Designing a minibinder against a nuclear transport factor 2 family protein

An arginine stands out from a helix on this target, a long, positively charged side chain among nonpolar neighbors. The target is a nuclear transport factor 2 family protein from Pseudomonadota, and its partner here was a 65-residue helical minibinder. All the structures and binding effects below were computed, and none was measured.

Target sequence: MSSLRAFAFVALLALSSGLQPALAAQNDPKDVAAIREVVEAFRTSIIKKDKATFVTLFVSDNPAHVTWQLVDDDARVARLKTFVPEVRRVVRWPENNFLTMIDRITAVGSESIEEVFRDPVIDTDGEIASVNFNYSLLVNGKEEHWGREMWHLVRSDDGWKIISVIWSQRDPVPQ

Starting binder: MSYEDLSEEQKELLEELLELAKEFKKKGISLYRFFEVAELIAYNLGPPEAAKVAKKIAQAIWKEN

The predicted pose of the binder on its target:
């Protein structure tokens, strides 16, 4: 075996061994714990009607920087069409954002508002994250609607911040 | 914004939103839900000013008991 073939073989083995892709740490416990704190603060700030805390959870206090989008199911869209025949499944309007949502919560006065999170799933590589869960919105202890909610977060200089929230809305299931 | 500042078209939407508020209240639907629906309806049918007035009036309707 020539020295050139031996060198090529060693170089190929070294390349094979050295070419394993670096993997970002998945679900480092510190990152997961920090993201769970954001989820808890989101939940409790709604219960407490605490706008100041709620706004800090987002990447910016400018609502144009944060996706905030509901999607009604077929049954709810059909009911809305009885009032607005041209309504679309996805409506983006400037005043539907996280600031106006928390303002609505404060404006309903003594009505209690609670979002129930069911088994949130966190996925993160330490730089970006998703949180996915089934939810119910309770008003005065009674379910108003339920669905799936999905967040994206980024790790900023000030910690983990929400940059996107989307969710579906369904009527309560009859008992 | 007050009722007197609304156009005739906005006043017509306001009247429909107030009828909806009364129906929601009668059915035991929350003020929170009325706010959501009123905002969405006004955005699709006209300017949001009618919804702002309707929400303010609805706060009083829900306080009536």
């Amino acid at each position: 075996m020539s020295s050139l073939r031996a060198f090529a073989f060693v170089a190929l083995l070294a390349l094979s061994s050295g070419l394993q892709p670096a993997l970002a740490a998945q679900n480092d416990p510190k990152d997961v714990a920090a993201i769970r704190e954001v989820v808890e603060a989101f939940r409790t700030s709604i219960i407490k009607k605490d706008k100041a805390t709620f706004v800090t959870l987002f990447v910016s206090d400018n609502p144009a920087h944060v996706t905030w989008q509901l999607v009604d199911d077929d049954a709810r869209v059909a009911r809305l069409k009885t009032f607005v025949p041209e309504v679309r499944r996805v409506v983006r309007w400037p005043e539907n954002n996280f600031l106006t949502m928390i303002d609505r919560i404060t404006a309903v006065g003594s009505e209690s508002i609670e979002e129930v999170f069911r088994d949130p799933v966190i996925d993160t590589d330490g730089e970006i994250a998703s949180v996915n869960f089934n939810y119910s919105l309770l008003v005065n202890g009674k379910e108003e609607h339920w669905g799936r909610e999905m967040w994206h977060l980024v790790r900023s200089d000030d910690g983990w911040k929400i940059i996107s929230v989307i969710w579906s809305q369904r009527d309560p299931v009859p008992q | 914004m007050s009722y007197e500042d609304l156009s005739e078209e906005q006043k017509e939407l306001l009247e429909e939103l107030l009828e909806l508020a009364k129906e929601f209240k009668k059915k035991g639907i929350s003020l929170y839900r009325f706010f959501e629906v009123a905002e969405l309806i006004a955005y699709n049918l006209g300017p949001p000013e009618a919804a702002k007035v309707a929400k303010k009036i609805a706060q009083a309707i829900w306080k009536e008991n």

The arginine is Arg104. In the starting model, the binder's second helix lay across the site, with Leu31, Tyr32, Phe35 and Glu39 gathered around the target's Arg104 and Val108. Its later turns reached the target's Leu80, Val84 and Trp93. Each mutant was made from, and compared with, the best design so far, called the parent. Changes are always in the binder.

1. Relative to the parent, Tyr32Ala made the predicted interaction weaker. The tyrosine had rested against the target's Arg104, Val108, Ile113, Leu137 and Val139, while its backbone hydrogen-bonded to Glu111. With alanine, no reliable binding arrangement emerged. A methyl group presumably could not fill the largely nonpolar space that the ring had occupied, and the tyrosine stayed.

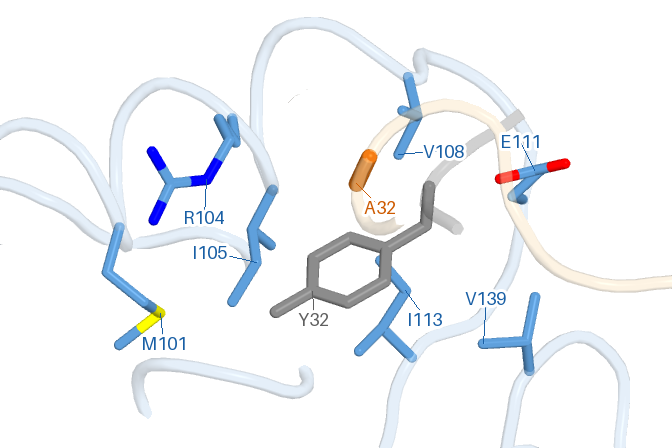
Tyr32Ala, with the old side chain in gray, the new one in orange and target residues, including Arg104, Val108, Ile113 and Val139, in blue. The close-ups each come from a single predicted structure, whose polar contacts are dashed; the text counts only contacts that most of the models share.

2. With Tyr43Phe, the predicted affinity rose, and this mutant became the parent. Both rings, late in the second helix, lay against the target's Val91 and Trp93. Elsewhere, the binder's Leu40 reached Val87, and its Arg33 was no longer close to the like-charged Arg76. The change removed only a hydroxyl, which suggests that this patch prefers a wholly nonpolar side chain.

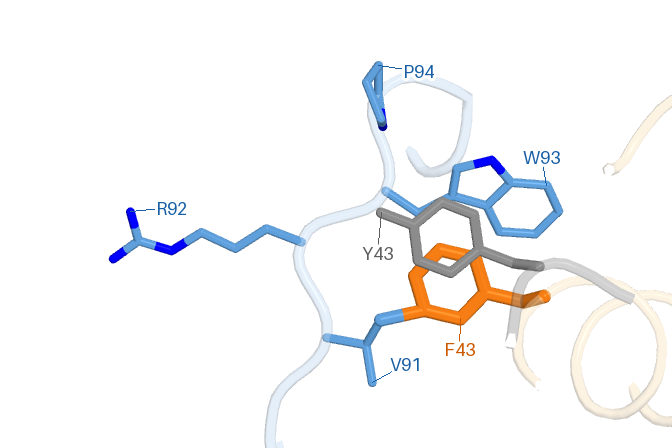
Tyr43Phe beside the target's Val91, Arg92, Trp93 and Pro94.

3. Phe43Met had no real effect on predicted binding. Methionine kept the contacts with the target's Val91 and Trp93, while the binder's Ala42 also met Trp93 and its Glu36 formed a salt bridge with Arg76. A flexible nonpolar chain apparently served about as well as a ring. With nothing gained overall, phenylalanine was retained.

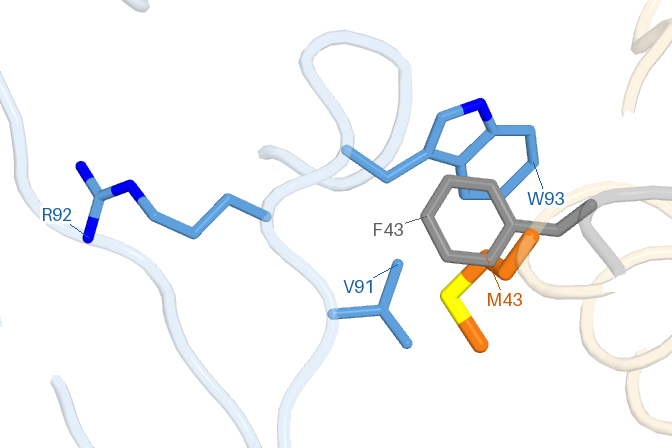
Phe43Met near the target's Val91, Arg92 and Trp93.

4. Per the model, Leu31Ala probably impaired recognition of the target, and severely. At the start of the second helix, leucine had covered the target's Val108 and made a backbone hydrogen bond to Glu111. The mutant could not be placed on the target with confidence. Alanine offers the same backbone, so the missing nonpolar bulk was the likelier cause. Leucine stayed.

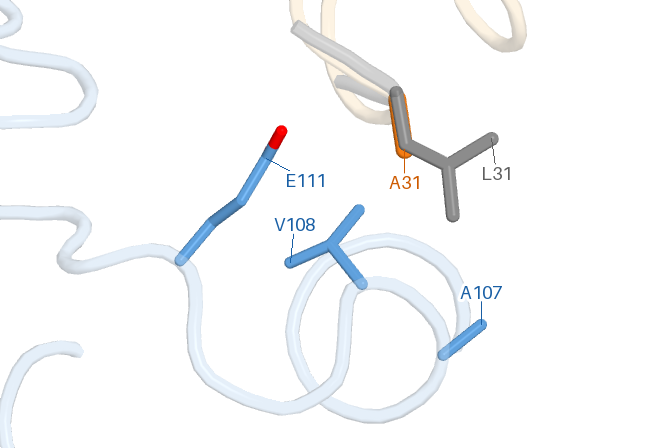
Leu31Ala beside the target's Ala107, Val108 and Glu111.

5. Phe35Trp made the modelled interaction much weaker than the parent's and was discarded. Phenylalanine had sat against Arg104, Ala107 and Val108 on the target helix, whereas tryptophan left the binder's position uncertain. Where two helices meet closely, there may simply be no room for the larger double ring.

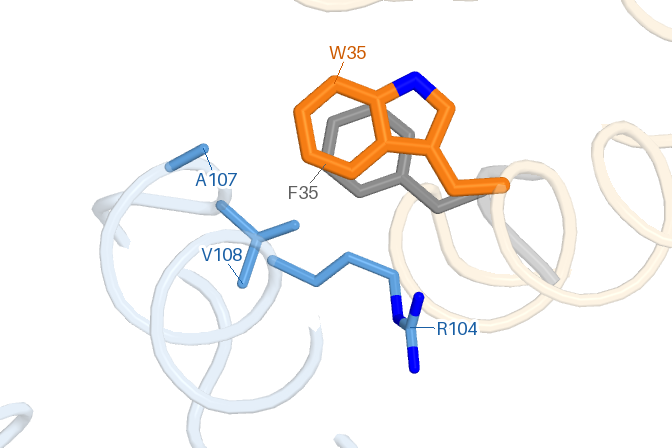
Phe35Trp facing the target's Arg104, Ala107 and Val108.

6. With Lys52Arg, the computed affinity stayed about where it was. This residue, on the binder's third helix, formed a salt bridge with the target's Glu95 in either form, as might be expected when one long, positive side chain replaces another. The binder's Leu40 lost touch with Val87 at no evident cost. The parent kept its lysine.

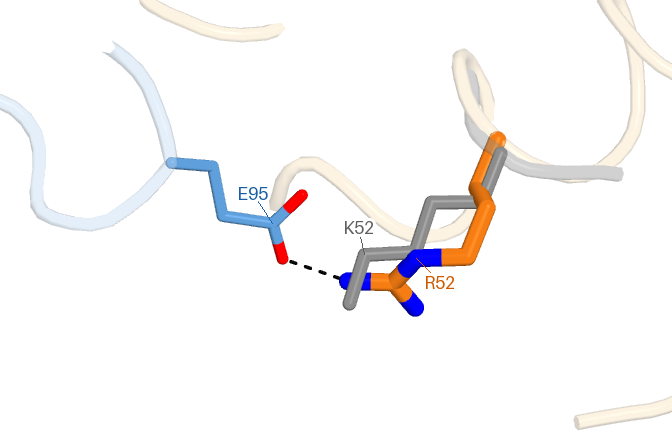
Lys52Arg and the target's Glu95.

7. Glu39Gly sharply weakened predicted binding and was not kept. The glutamate, midway along the second helix, had made a salt bridge with the target's Arg104, and the glycine mutant gave no trustworthy complex. Glycine both removes the negative charge and tends to destabilize a helix, so either effect could have contributed.

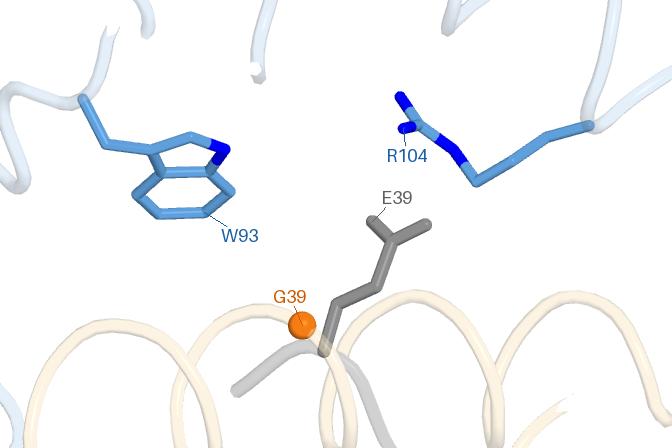
Glu39Gly with the target's Arg104 and Trp93.

8. According to the model, Asn44Val with Lys52Tyr probably left recognition intact. Near the end of the second helix, asparagine had touched the target's Val84, Glu86 and Val87, while valine met only Val84. Tyrosine gave up the Glu95 salt bridge and found no lasting partner. That bridge therefore looked dispensable, although new contacts from the binder's Leu20 to Phe83 and Ser30 to Val139 may have compensated. Neither change was adopted.

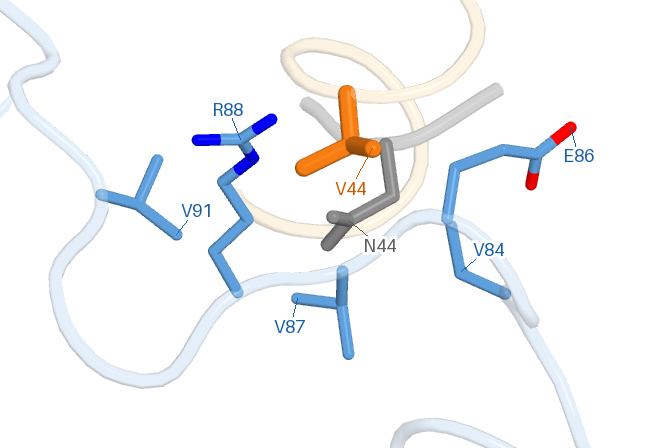
Asn44Val near the target's Val84, Glu86 and Val87.

9. Compared with the parent, Leu45Gln made the predicted interaction stronger, and it was carried forward. Leucine had leaned on the target's Val84 and Glu86, whereas glutamine only grazed the stretch from Phe83 to Glu86. The binder's Val37 and Ile41 gained contacts with Phe83 and Val84, respectively, while contacts with Val87 and the Lys52 bridge to Glu95 disappeared. A polar residue may suit this edge of the interface, letting the helix settle against the neighboring nonpolar surface.

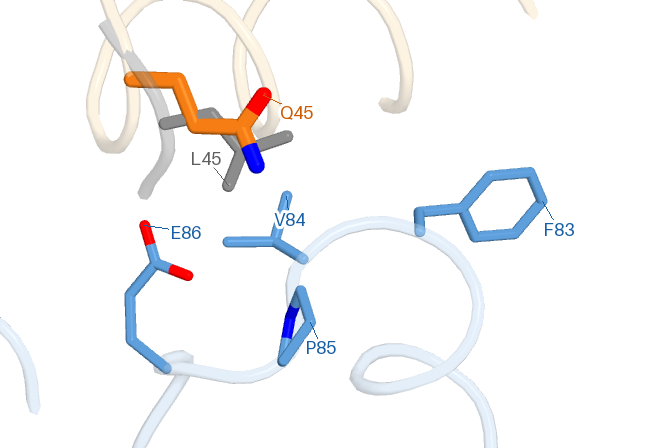
Leu45Gln alongside the target's Phe83, Val84, Pro85 and Glu86.

10. With Phe35Leu and Asn44Ser together, the modelled affinity rose, giving a new parent. Leucine kept the contact with the target's Arg104 but released Ala107 and Val108, and serine kept Trp93 but released Val84. Meanwhile, the binder's Tyr32 gained a hydrogen bond to Arg104, Glu39 nestled against that arginine, and Leu40 regained Val87. Smaller side chains may have let their neighbors fit better, consistent with the tryptophan result at position 35, but neither change can be credited alone.

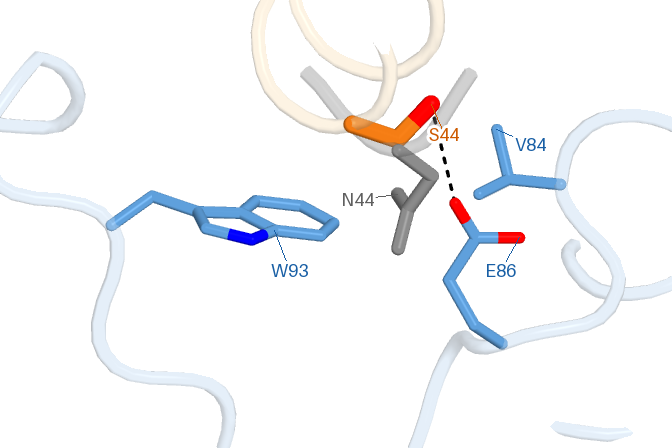
Asn44Ser near the target's Val84, Glu86 and Trp93.

11. Ser30Gln with Ser44Met weakened binding in the prediction, and both were dropped. In the loop before the second helix, glutamine turned a glancing contact into packing against the target's Val139 and a hydrogen bond to its backbone. Methionine traded Trp93 for Val84, Glu86, Val87 and Val91. However, the binder's Glu39 fitted less closely against Arg104, Phe43 lost Asn96, and Arg33 approached the positive Arg76, though it also hydrogen-bonded to the backbone of Glu144. The longer side chains may have won local contacts at the expense of the overall fit.

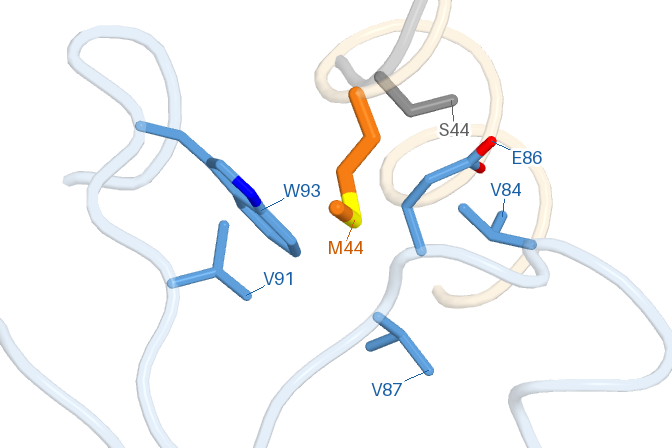
Ser44Met among the target's Val84, Glu86, Val87, Val91 and Trp93.

12. Per the model, the combination of Glu36Thr, Phe43Tyr and Gln59Tyr probably impaired recognition, by a wide margin. Threonine, in the second helix, still touched the target's Arg104 but lost the salt bridge to Arg76, along with an awkward proximity to the negative Glu144. Tyr43 held Trp93 and Glu95 but lost Asn96. On the third helix, Tyr59 stayed against Ala107 without glutamine's hydrogen bond to that residue's backbone. The restored hydroxyl at position 43 had fared worse before, but any of these changes could have mattered. None was kept.

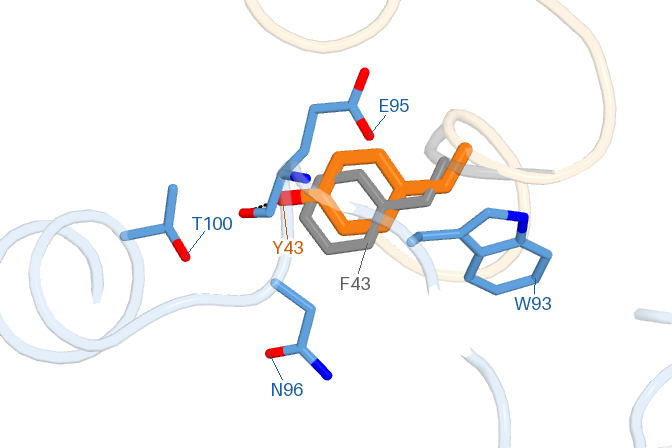
Phe43Tyr beside the target's Trp93, Glu95, Asn96 and Thr100.

13. Ile29Lys made the computed interaction weaker than the parent's and was set aside. Neither residue at this loop position had a persistent contact with the target, so direct contacts do not explain the result. The binder's Glu39 packed less closely on Arg104 and its Leu40 lost Val87, perhaps because isoleucine had helped support the binder's own shape.

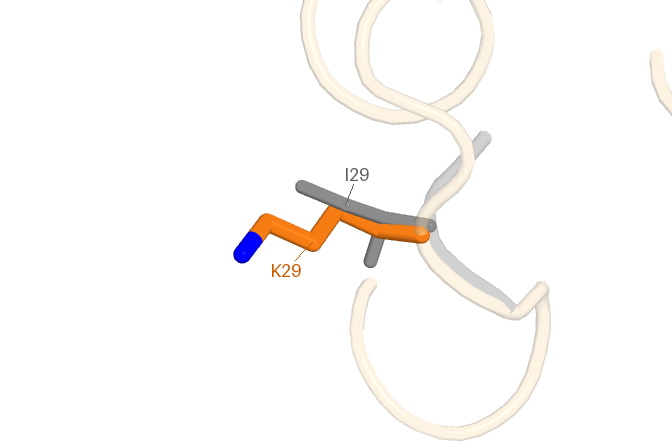
Ile29Lys, with no target residue near enough to be drawn.

14. With Ile41Thr, the predicted affinity fell steeply, so isoleucine stayed. From the second helix it had covered the target's Phe83 and Val84, and threonine held neither. The binder's Val37 also lost Phe83, while Arg33 lost its salt bridge to Glu144 and came near Arg76. Threonine is branched like isoleucine but shorter and polar, which likely made it a poor match for this hydrophobic patch.

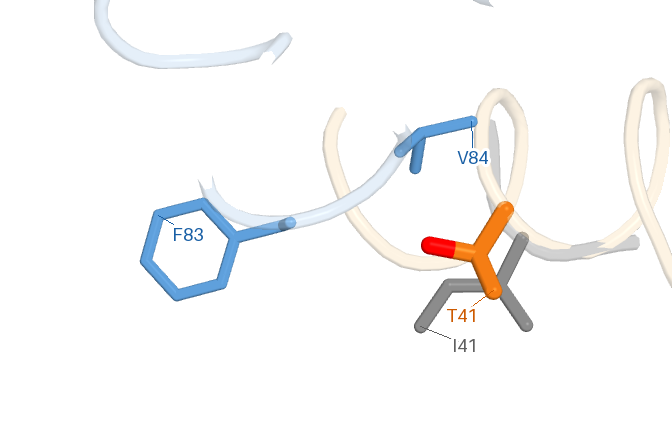
Ile41Thr opposite the target's Phe83 and Val84.

15. Ser30Thr, Pro47Leu and Gln59Lys together improved predicted binding, and all three entered the parent. Threonine rested on the target's Glu111 and Val139, which serine had only brushed. Position 47, in a loop, had no stable target contact before or after. Lysine remained against Ala107 but lost the hydrogen bond to its backbone. The binder's Tyr32, Phe43 and Ser44 gained Glu144, Thr100 and Val84, respectively, while Glu39 loosened its packing on Arg104 and Leu40 left Val87. Threonine's extra methyl group is a plausible contributor, though it was never tested alone.

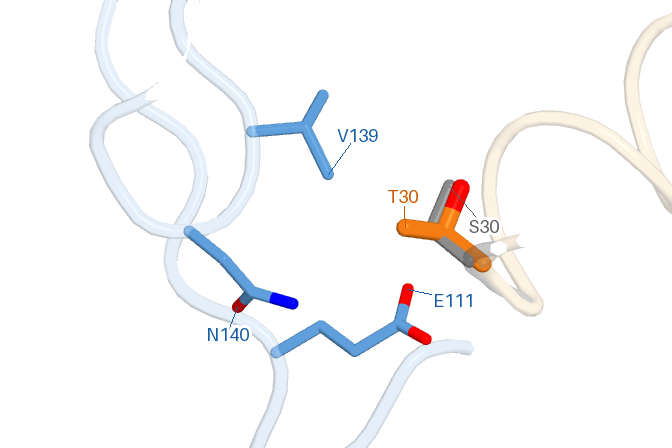
Ser30Thr next to the target's Glu111, Val139 and Asn140.

16. By the model's estimate, Leu20Ile with Leu40Phe probably left recognition intact. On the first helix, isoleucine lost leucine's contact with the target's Phe83. On the second, phenylalanine kept Leu80, Val84 and Trp93 and added Val87. The binder's Phe24 also left Phe83, and the bridge from Glu36 to Arg76 broke. These gains and losses could have cancelled, or each could have mattered little. The parent was unchanged.

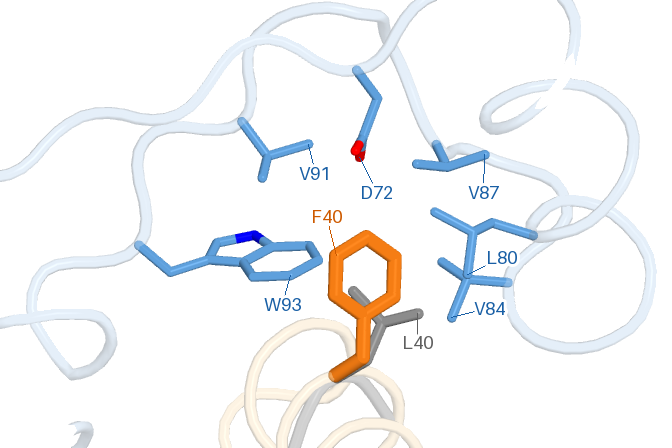
Leu40Phe, made together with Leu20Ile, among the target's Leu80, Val84, Val87 and Trp93.

17. Relative to the parent, Leu40Phe alone made the predicted interaction neither stronger nor weaker. The ring again added the target's Val87 to the contacts with Leu80, Val84 and Trp93. This hollow seemed to accept either nonpolar side chain without rewarding the extra bulk, which also suggests that Leu20Ile had mattered little. Leucine was retained.

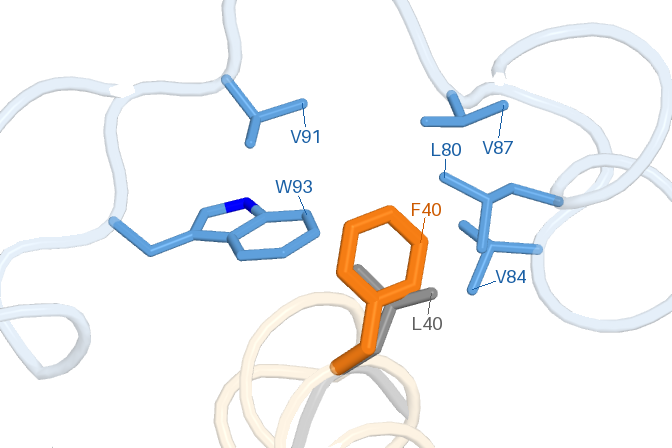
Leu40Phe on its own, among the target's Leu80, Val84, Val87, Val91 and Trp93.

The best design overall was mutant 15, which carried Ser30Thr, Phe35Leu, Tyr43Phe, Asn44Ser, Leu45Gln, Pro47Leu and Gln59Lys. Its predicted binding was far better than that of the starting design, and its interface was modelled with confidence.

Final binder: MSYEDLSEEQKELLEELLELAKEFKKKGITLYRFLEVAELIAFSQGLPEAAKVAKKIAKAIWKEN

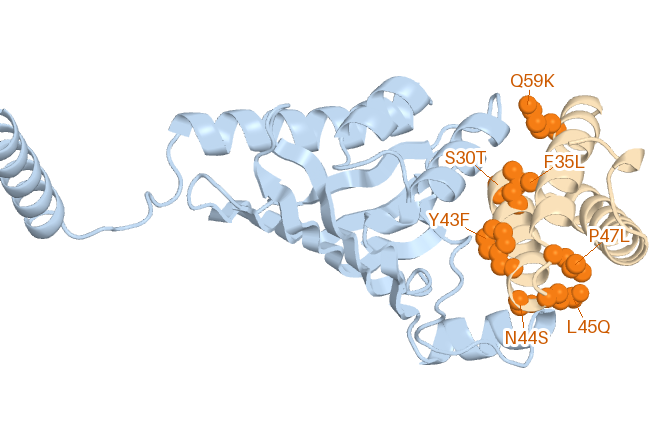
The whole final complex, with the target in pale blue, the binder in pale orange and side chains that differ from the start as orange spheres.

For this target, the predictions favor a helix anchored on two largely nonpolar patches. At one, binder position 31 needs leucine-like bulk against the target's Val108, and position 32 a large side chain such as tyrosine to span Arg104, Ile113, Leu137 and Val139. At the other, they favor isoleucine at 41 against Phe83 and Val84, leucine or phenylalanine at 40 against Leu80 and Trp93, and phenylalanine or methionine at 43 against Trp93. Between the patches, they favor glutamate at 39 paired with Arg104. The best design also paired its Glu36 with Arg76 and its Arg33 with Glu144, though neither bridge was tested in isolation.

Around these anchors, the predictions favor polar glutamine at 45 and, on the evidence of combined changes only, modest side chains at 30, 35 and 44. They argue against alanine at 31 or 32, tryptophan at 35, glycine at 39, threonine at 41, tyrosine at 43 and lysine at 29. Extra contacts alone did not reliably improve predicted binding, so added bulk is best avoided where it would unsettle the anchors.